The target is a MerR family transcriptional regulator from Bacillota.

Target sequence: MKKPGYYSSGEFARMAHVTLRTIRYYDKQNILKPSYVTEAGARFYTDEDFARLQQILLLKYLGFSNNWN

Starting minibinder sequence: MIFDKERIAKVVRELQEELRREAFETFGVDPSEYYAHLAELGQQFIRILEENRGKPTEEVIEILRQNFRKFIEEARSQ

Predicted starting complex, target first:
């Protein structure tokens, strides 16, 4: 059951204007992991996770993320 | 023009800290509300940086500051 303030990976990607592939990559690389994973394996992110994502994207845009690859 | 990203990052951090302080005075103590505003401000900063490529660093900093003041004013009026 979906709770208010929780977002599926797809919703999260759309809100952040990034691809779902980017969200999955960040999960895989432990850069940003979902706050909640259901027993069936569905991943959900919170408002705090969204704020963390925006910090990551801002640092990437300013050029600091070049050191991540 | 030389984009001084370290100076811009410092200003961004300062403005985000100001938002944190305003959260206790303006938005109350609801963490979800604070995080939503922090995320929206971050998106606005990225857009500003994209739209103002090539401008002098001082001009970009002023645009970030003006945007922040408008952001806070709008949040207070809601």
């Amino acid at each position: 059951m979906k709770k208010p303030g929780y977002y599926s990976s797809g919703e999260f990607a759309r809100m952040a204007h990034v691809t779902l592939r980017t969200i999955r990559y960040y999960d895989k690389q432990n850069i940003l992991k979902p706050s909640y994973v259901t027993e069936a394996g569905a991943r959900f992110y919170t408002d705090e996770d969204f704020a963390r994502l925006q910090q990551i994207l801002l640092l990437k845009y300013l050029g600091f993320s070049n050191n991540w690859n | 023009m030389i984009f001084d990203k370290e100076r811009i990052a410092k200003v961004v951090r300062e403005l985000q800290e100001e938002l944190r302080r305003e959260a206790f005075e303006t938005f109350g103590v609801d963490p979800s509300e604070y995080y939503a505003h922090l995320a929206e401000l971050g998106q606005q900063f990225i857009r500003i940086l994209e739209e103002n490529r090539g401008k002098p660093t001082e001009e970009v900093i002023e645009i970030l500051r003006q945007n922040f003041r408008k952001f806070i004013e709008e949040a207070r009026s809601q």

Every structure described here, and every gain, loss or lack of change, is a computational estimate rather than a measurement.

## Candidate 1

What does A36R, in the binder's second helix, do to the starting design?

The modelled interface improves. The starting design has no reliable placement on the target, whereas this candidate settles with Arg36 forming a salt bridge to the target's Asp47. Pairing opposite charges probably helps locate the helix. This becomes the template, the best design so far and the basis for further mutations.

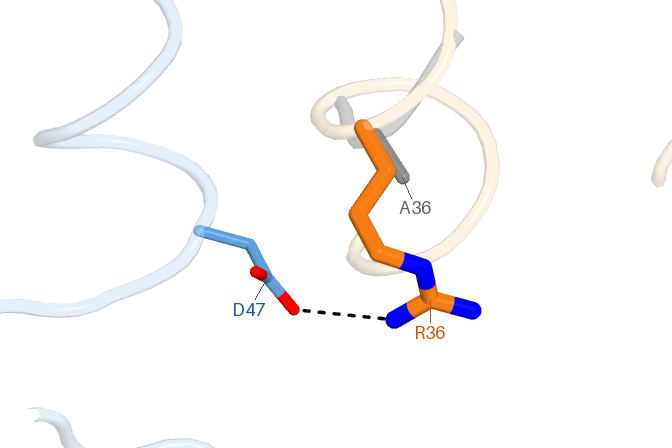
A36R beside the target's Asp47, with the old side chain gray, the new one orange and target residues blue. Here and below, any dashes link polar atoms that lie close in one sampled model; the text goes by what most predictions agree on, which may be fewer bonds.

## Candidate 2

How does the second helix respond to L38A/Q43L?

The pair is predicted to be very harmful. In the template, Leu38 rests on the target's Ala51, while Gln43 hydrogen-bonds to the backbone of target Met15 and lies against Gln54. Alanine offers less packing surface, and leucine's side chain cannot hydrogen-bond. Either loss could explain why no convincing complex emerges.

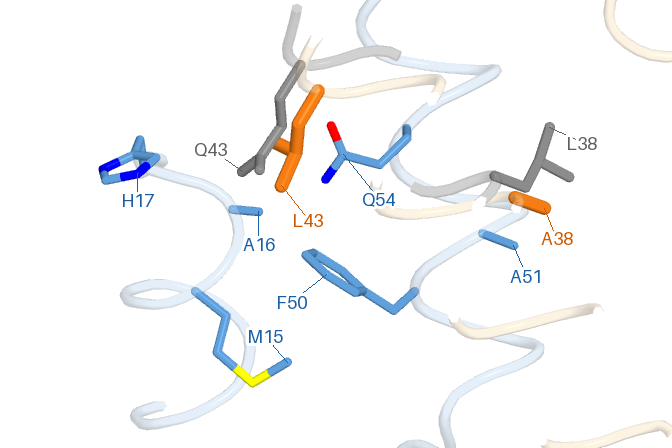
L38A/Q43L with target residues including Met15, Ala51 and Gln54.

## Candidate 3

What follows when Y35H exchanges one ring for another in the second helix?

The modelled interface deteriorates sharply. The binder's Tyr35 lies across the target's Asp47, Glu48 and Ala51, and with histidine the binder's position becomes uncertain. The smaller ring probably covers this patch too poorly.

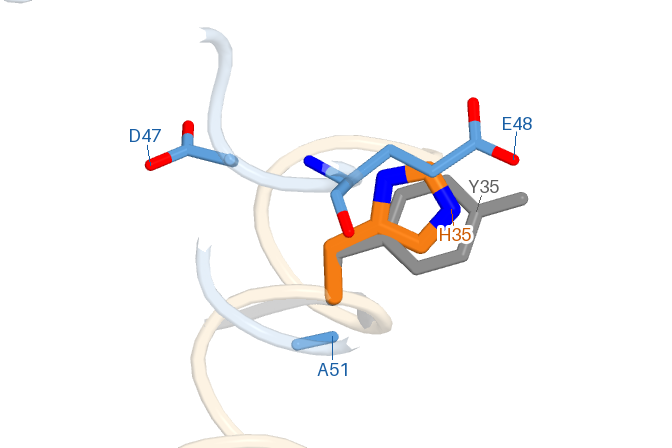
Y35H laid onto the template's pose, near the target's Asp47, Glu48 and Ala51.

## Candidate 4

How does Q16L, in the first helix, fare?

It is predicted to do severe harm. The binder's Gln16 hydrogen-bonds to the target's Gln55. Leucine is similar in size but lacks the amide, and the candidate finds no dependable fit, suggesting that this polar link matters.

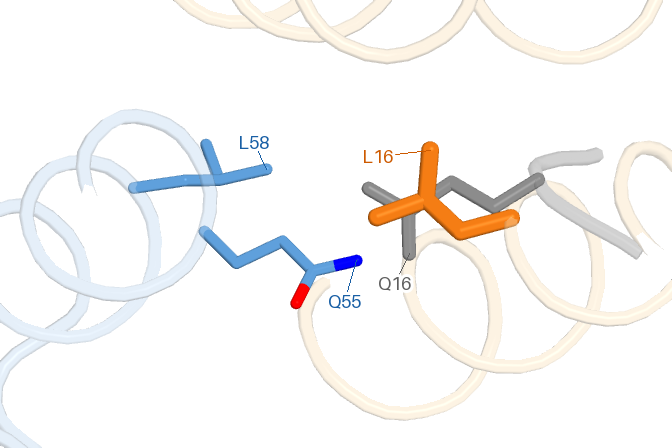
Q16L beside the target's Gln55 and Leu58.

## Candidate 5

What happens when A39V/F45V puts two valines into the second helix?

The modelled interface deteriorates greatly, leaving no clear docking arrangement. The template's Ala39 nestles against the target's Phe50, Ala51 and Gln54, and its Phe45 meets target Leu58. Valine may crowd the first site and underfill the second, but the effects cannot be separated.

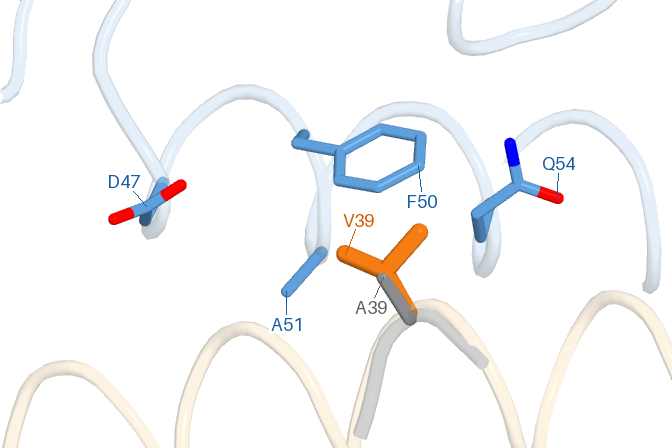
A39V laid onto the template's pose, near the target's Phe50, Ala51 and Gln54.

## Candidate 6

What is the effect of K5Q/R53Y, in the first helix and a loop respectively?

Together they are predicted to be harmful. The binder's Lys5 hydrogen-bonds to the backbone of target Gly63 and leans on Phe64, while binder Arg53 hydrogen-bonds to target Tyr61. Replacing these long, flexible donors leaves the placement in doubt, though either mutation could be responsible.

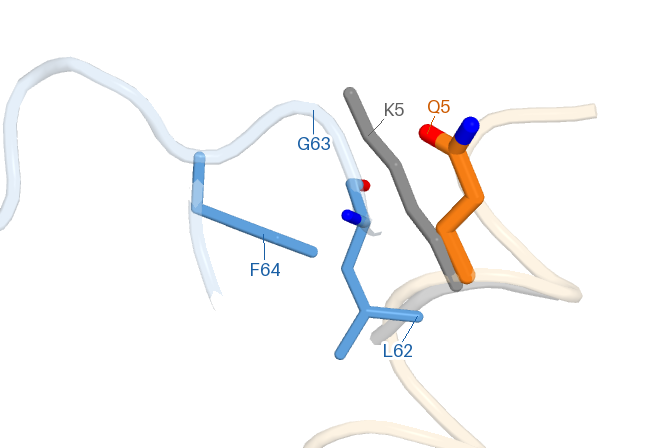
K5Q beside the target's Leu62, Gly63 and Phe64.

## Candidate 7

How does L38Q/Q43R compare with the template?

The modelled interface deteriorates. The binder's Gln38 still meets target Ala51. Its Arg43 keeps the links to the target's Met15 backbone and Gln54 and adds a hydrogen bond to His17, while binder Val12 gains contact with target Leu58. These contacts do not explain the decline, although partly burying a polar amide at position 38 may carry a cost.

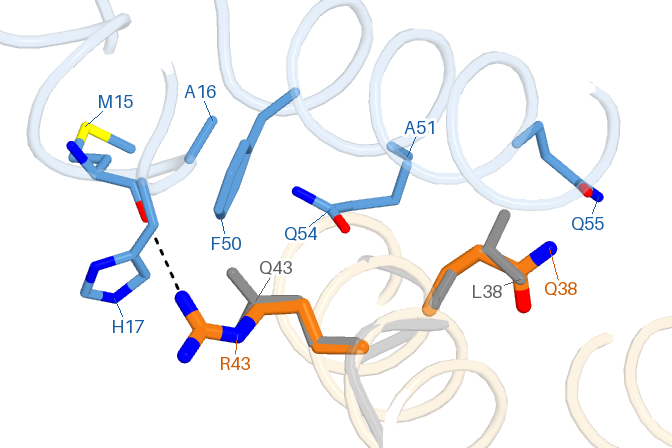
L38Q/Q43R with target residues including Met15, His17, Ala51 and Gln54.

## Candidate 8

What comes of lengthening a second-helix side chain with S32M?

The prediction is that it is harmful. The binder's small, polar Ser32 sits against the target's Asp47, and with methionine no trustworthy arrangement is found. A long, nonpolar chain is probably a poor neighbour for that carboxylate.

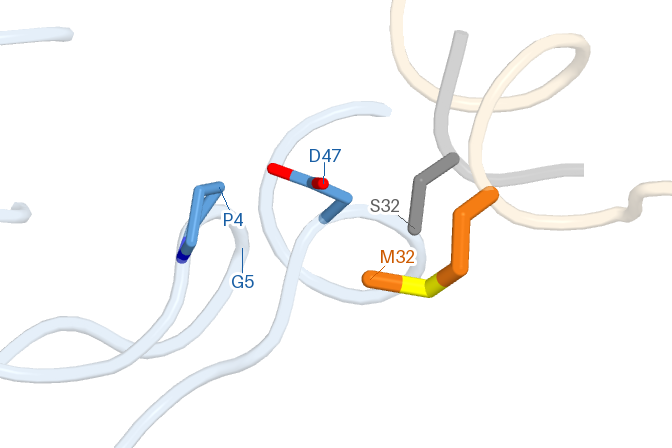
S32M near the target's Pro4, Gly5 and Asp47.

## Candidate 9

What if Y35N replaces the tyrosine ring with an amide?

A large deterioration of the modelled interface follows. Asparagine is much shorter than the tyrosine that spans the target's Asp47, Glu48 and Ala51, and the binder loses its defined position. As with histidine, polarity seems no substitute for a broad surface.

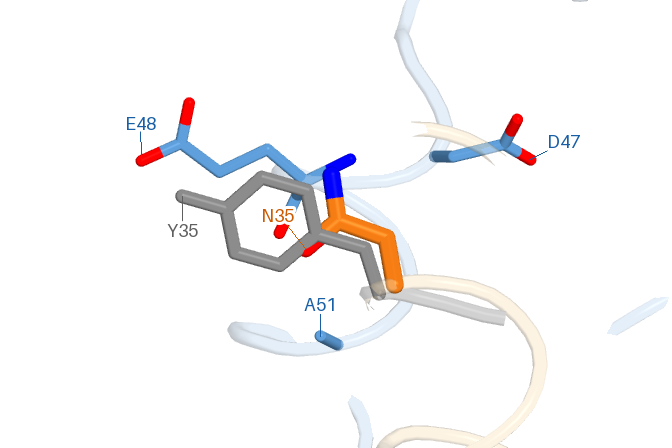
Y35N laid onto the template's pose, beside the target's Asp47, Glu48 and Ala51.

## Candidate 10

What does A39M do on its own?

It is predicted to be highly harmful. Alanine fits against the target's Phe50, Ala51 and Gln54, but methionine yields no settled complex. Even a flexible side chain appears too bulky here, which also fits the valine candidate.

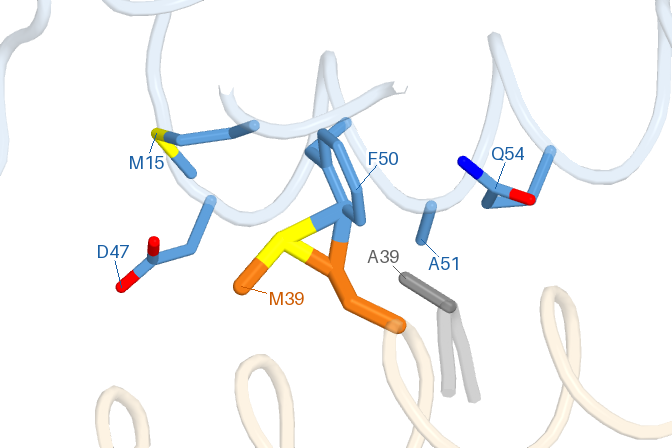
A39M among target residues including Phe50, Ala51 and Gln54.

## Candidate 11

What results when A39G/R53E removes a methyl group and reverses a loop charge?

The modelled interface improves greatly, and this becomes the template. Yet the contacts thin out: binder Gly39 only grazes the target's Phe50, Ala51 and Gln54, binder Glu53 merely brushes target Tyr61 where arginine made a hydrogen bond, and binder Ser32 no longer rests on target Asp47. Glycine might let the helix seat better, or the new charge might suit the target, but the contacts establish neither, and neither mutation can take sole credit.

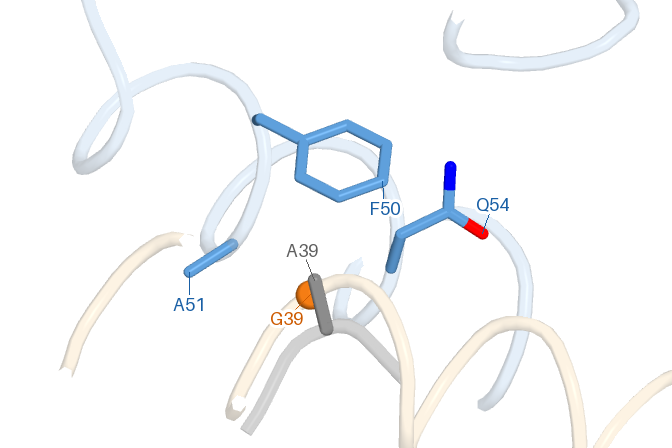
A39G facing the target's Phe50, Ala51 and Gln54.

## Candidate 12

How does the first helix take V12R?

Severe harm is predicted. The binder's Val12 makes only glancing contact with the target's Leu58, yet arginine leaves the docking unresolved. A large, charged group is probably hard to accommodate beside this hydrophobic surface.

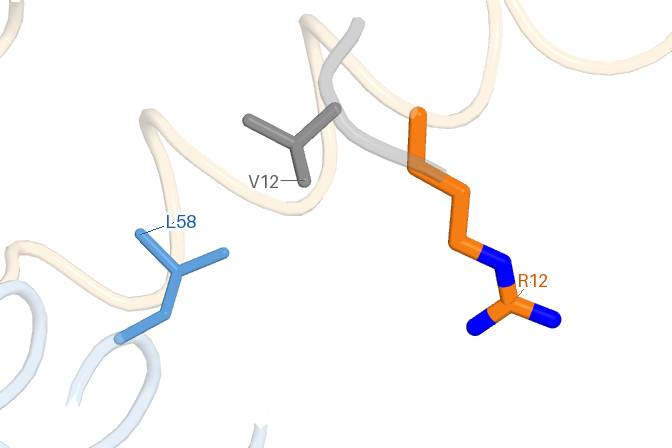
V12R laid onto the template's pose, next to the target's Leu58.

## Candidate 13

What does adding a positive charge through Q43K do?

It is predicted to be harmless but no real help, so the template keeps glutamine. Lysine preserves the hydrogen bond to the target's Met15 backbone and the contact with Gln54, while trading target Phe50 for Ala16 and His17. Either donor seems able to serve.

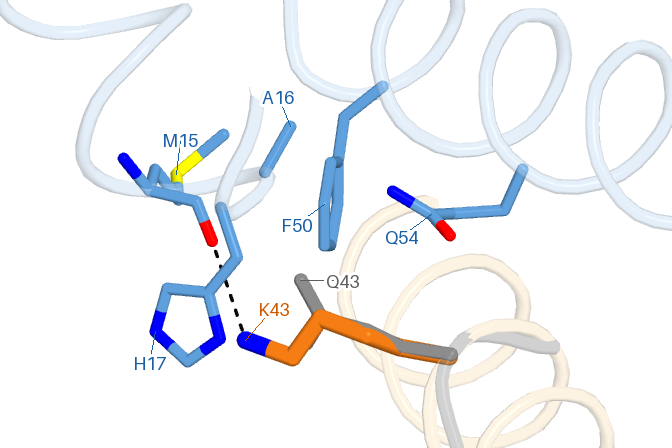
Q43K with the target's Met15, Ala16, His17, Phe50 and Gln54.

## Candidate 14

How does Q16M/L38F, spanning the first and second helices, turn out?

The modelled interface deteriorates markedly. The binder's Phe38 meets target Ala51 as leucine did, but its Met16 loses the hydrogen bond to target Gln55 and finds no lasting partner. That echoes Q16L, although the larger ring at position 38 may also contribute.

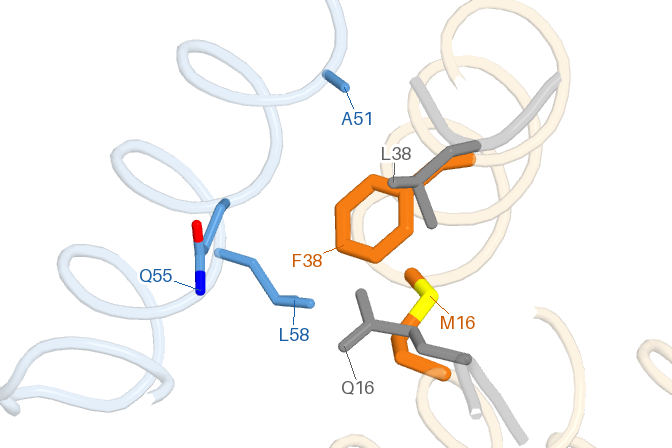
Q16M/L38F near the target's Ala51, Gln55 and Leu58.

## Candidate 15

What happens when G42T adds a side chain to the second helix?

The mutation is predicted to be helpful and joins the template. The binder's Gly42 scarcely reaches the target's Gln54, whereas threonine presses against both Gln54 and Leu58. Its small, partly polar side chain plausibly fills a gap between the amide and the hydrocarbon.

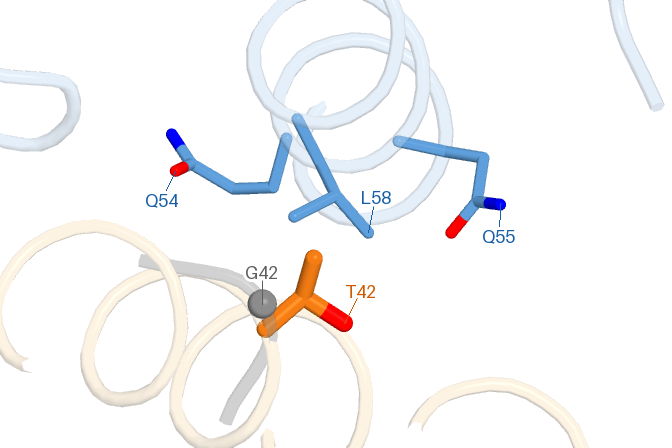
G42T beside the target's Gln54, Gln55 and Leu58.

## Candidate 16

What does the charge-preserving R13K do in the first helix?

The modelled interface is essentially unchanged, and the template keeps arginine. The binder's Arg13 has no consistent partner, and lysine only skims the target's Asn69, so this position appears peripheral.

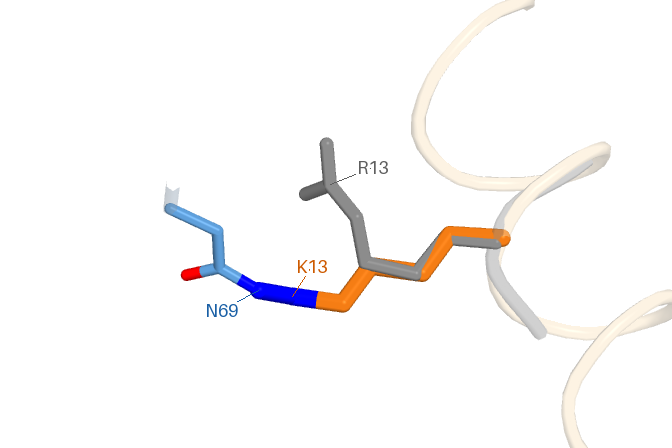
R13K near the target's Asn69.

## What the predictions favor

The best design carries A36R/A39G/G42T/R53E, and its modelled interface is well defined and greatly improved over the start.

Final sequence: MIFDKERIAKVVRELQEELRREAFETFGVDPSEYYRHLGELTQQFIRILEENEGKPTEEVIEILRQNFRKFIEEARSQ

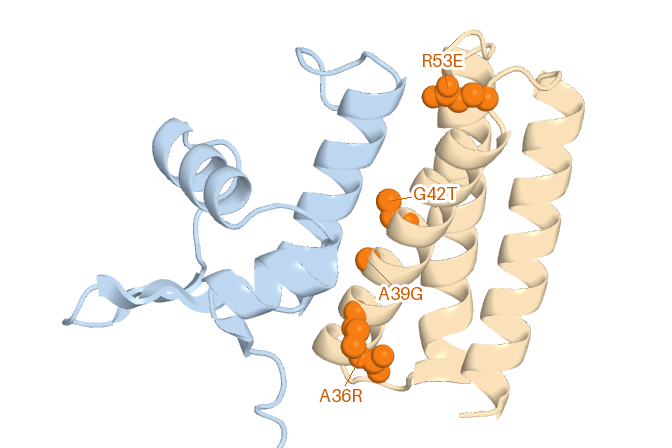
The final complex, with the target pale blue, the binder pale orange and the side chains that differ from the start as orange spheres.

The predictions favor a second helix whose side chains match the room available. Around the target's Asp47 and Glu48, that means a small polar Ser32, a broad aromatic Tyr35 and a long, positive Arg36. In the final model, Ser32 hydrogen-bonds to target Asp47, while Arg36 touches it without the earlier salt bridge. Further along, the predictions favor binder Leu38 against target Ala51, minimal bulk at position 39, a compact threonine at 42, and glutamine or lysine at 43 to bond with the target's Met15 backbone.

The target's hydrophobic stretch of Leu57, Leu58, Tyr61, Leu62 and Phe64 is covered mainly by nonpolar binder residues, including Ile8, Ala9, Val12, Ile46 and Leu49. Polar links flank it: binder Gln16 hydrogen-bonds to target Gln55, and in the final model binder Glu53 does so to target Tyr61.

On the binder, the predictions argue against a large charged residue at 12, a nonpolar replacement at 16, a long greasy chain at 32, a smaller side chain at 35 and added bulk at 39.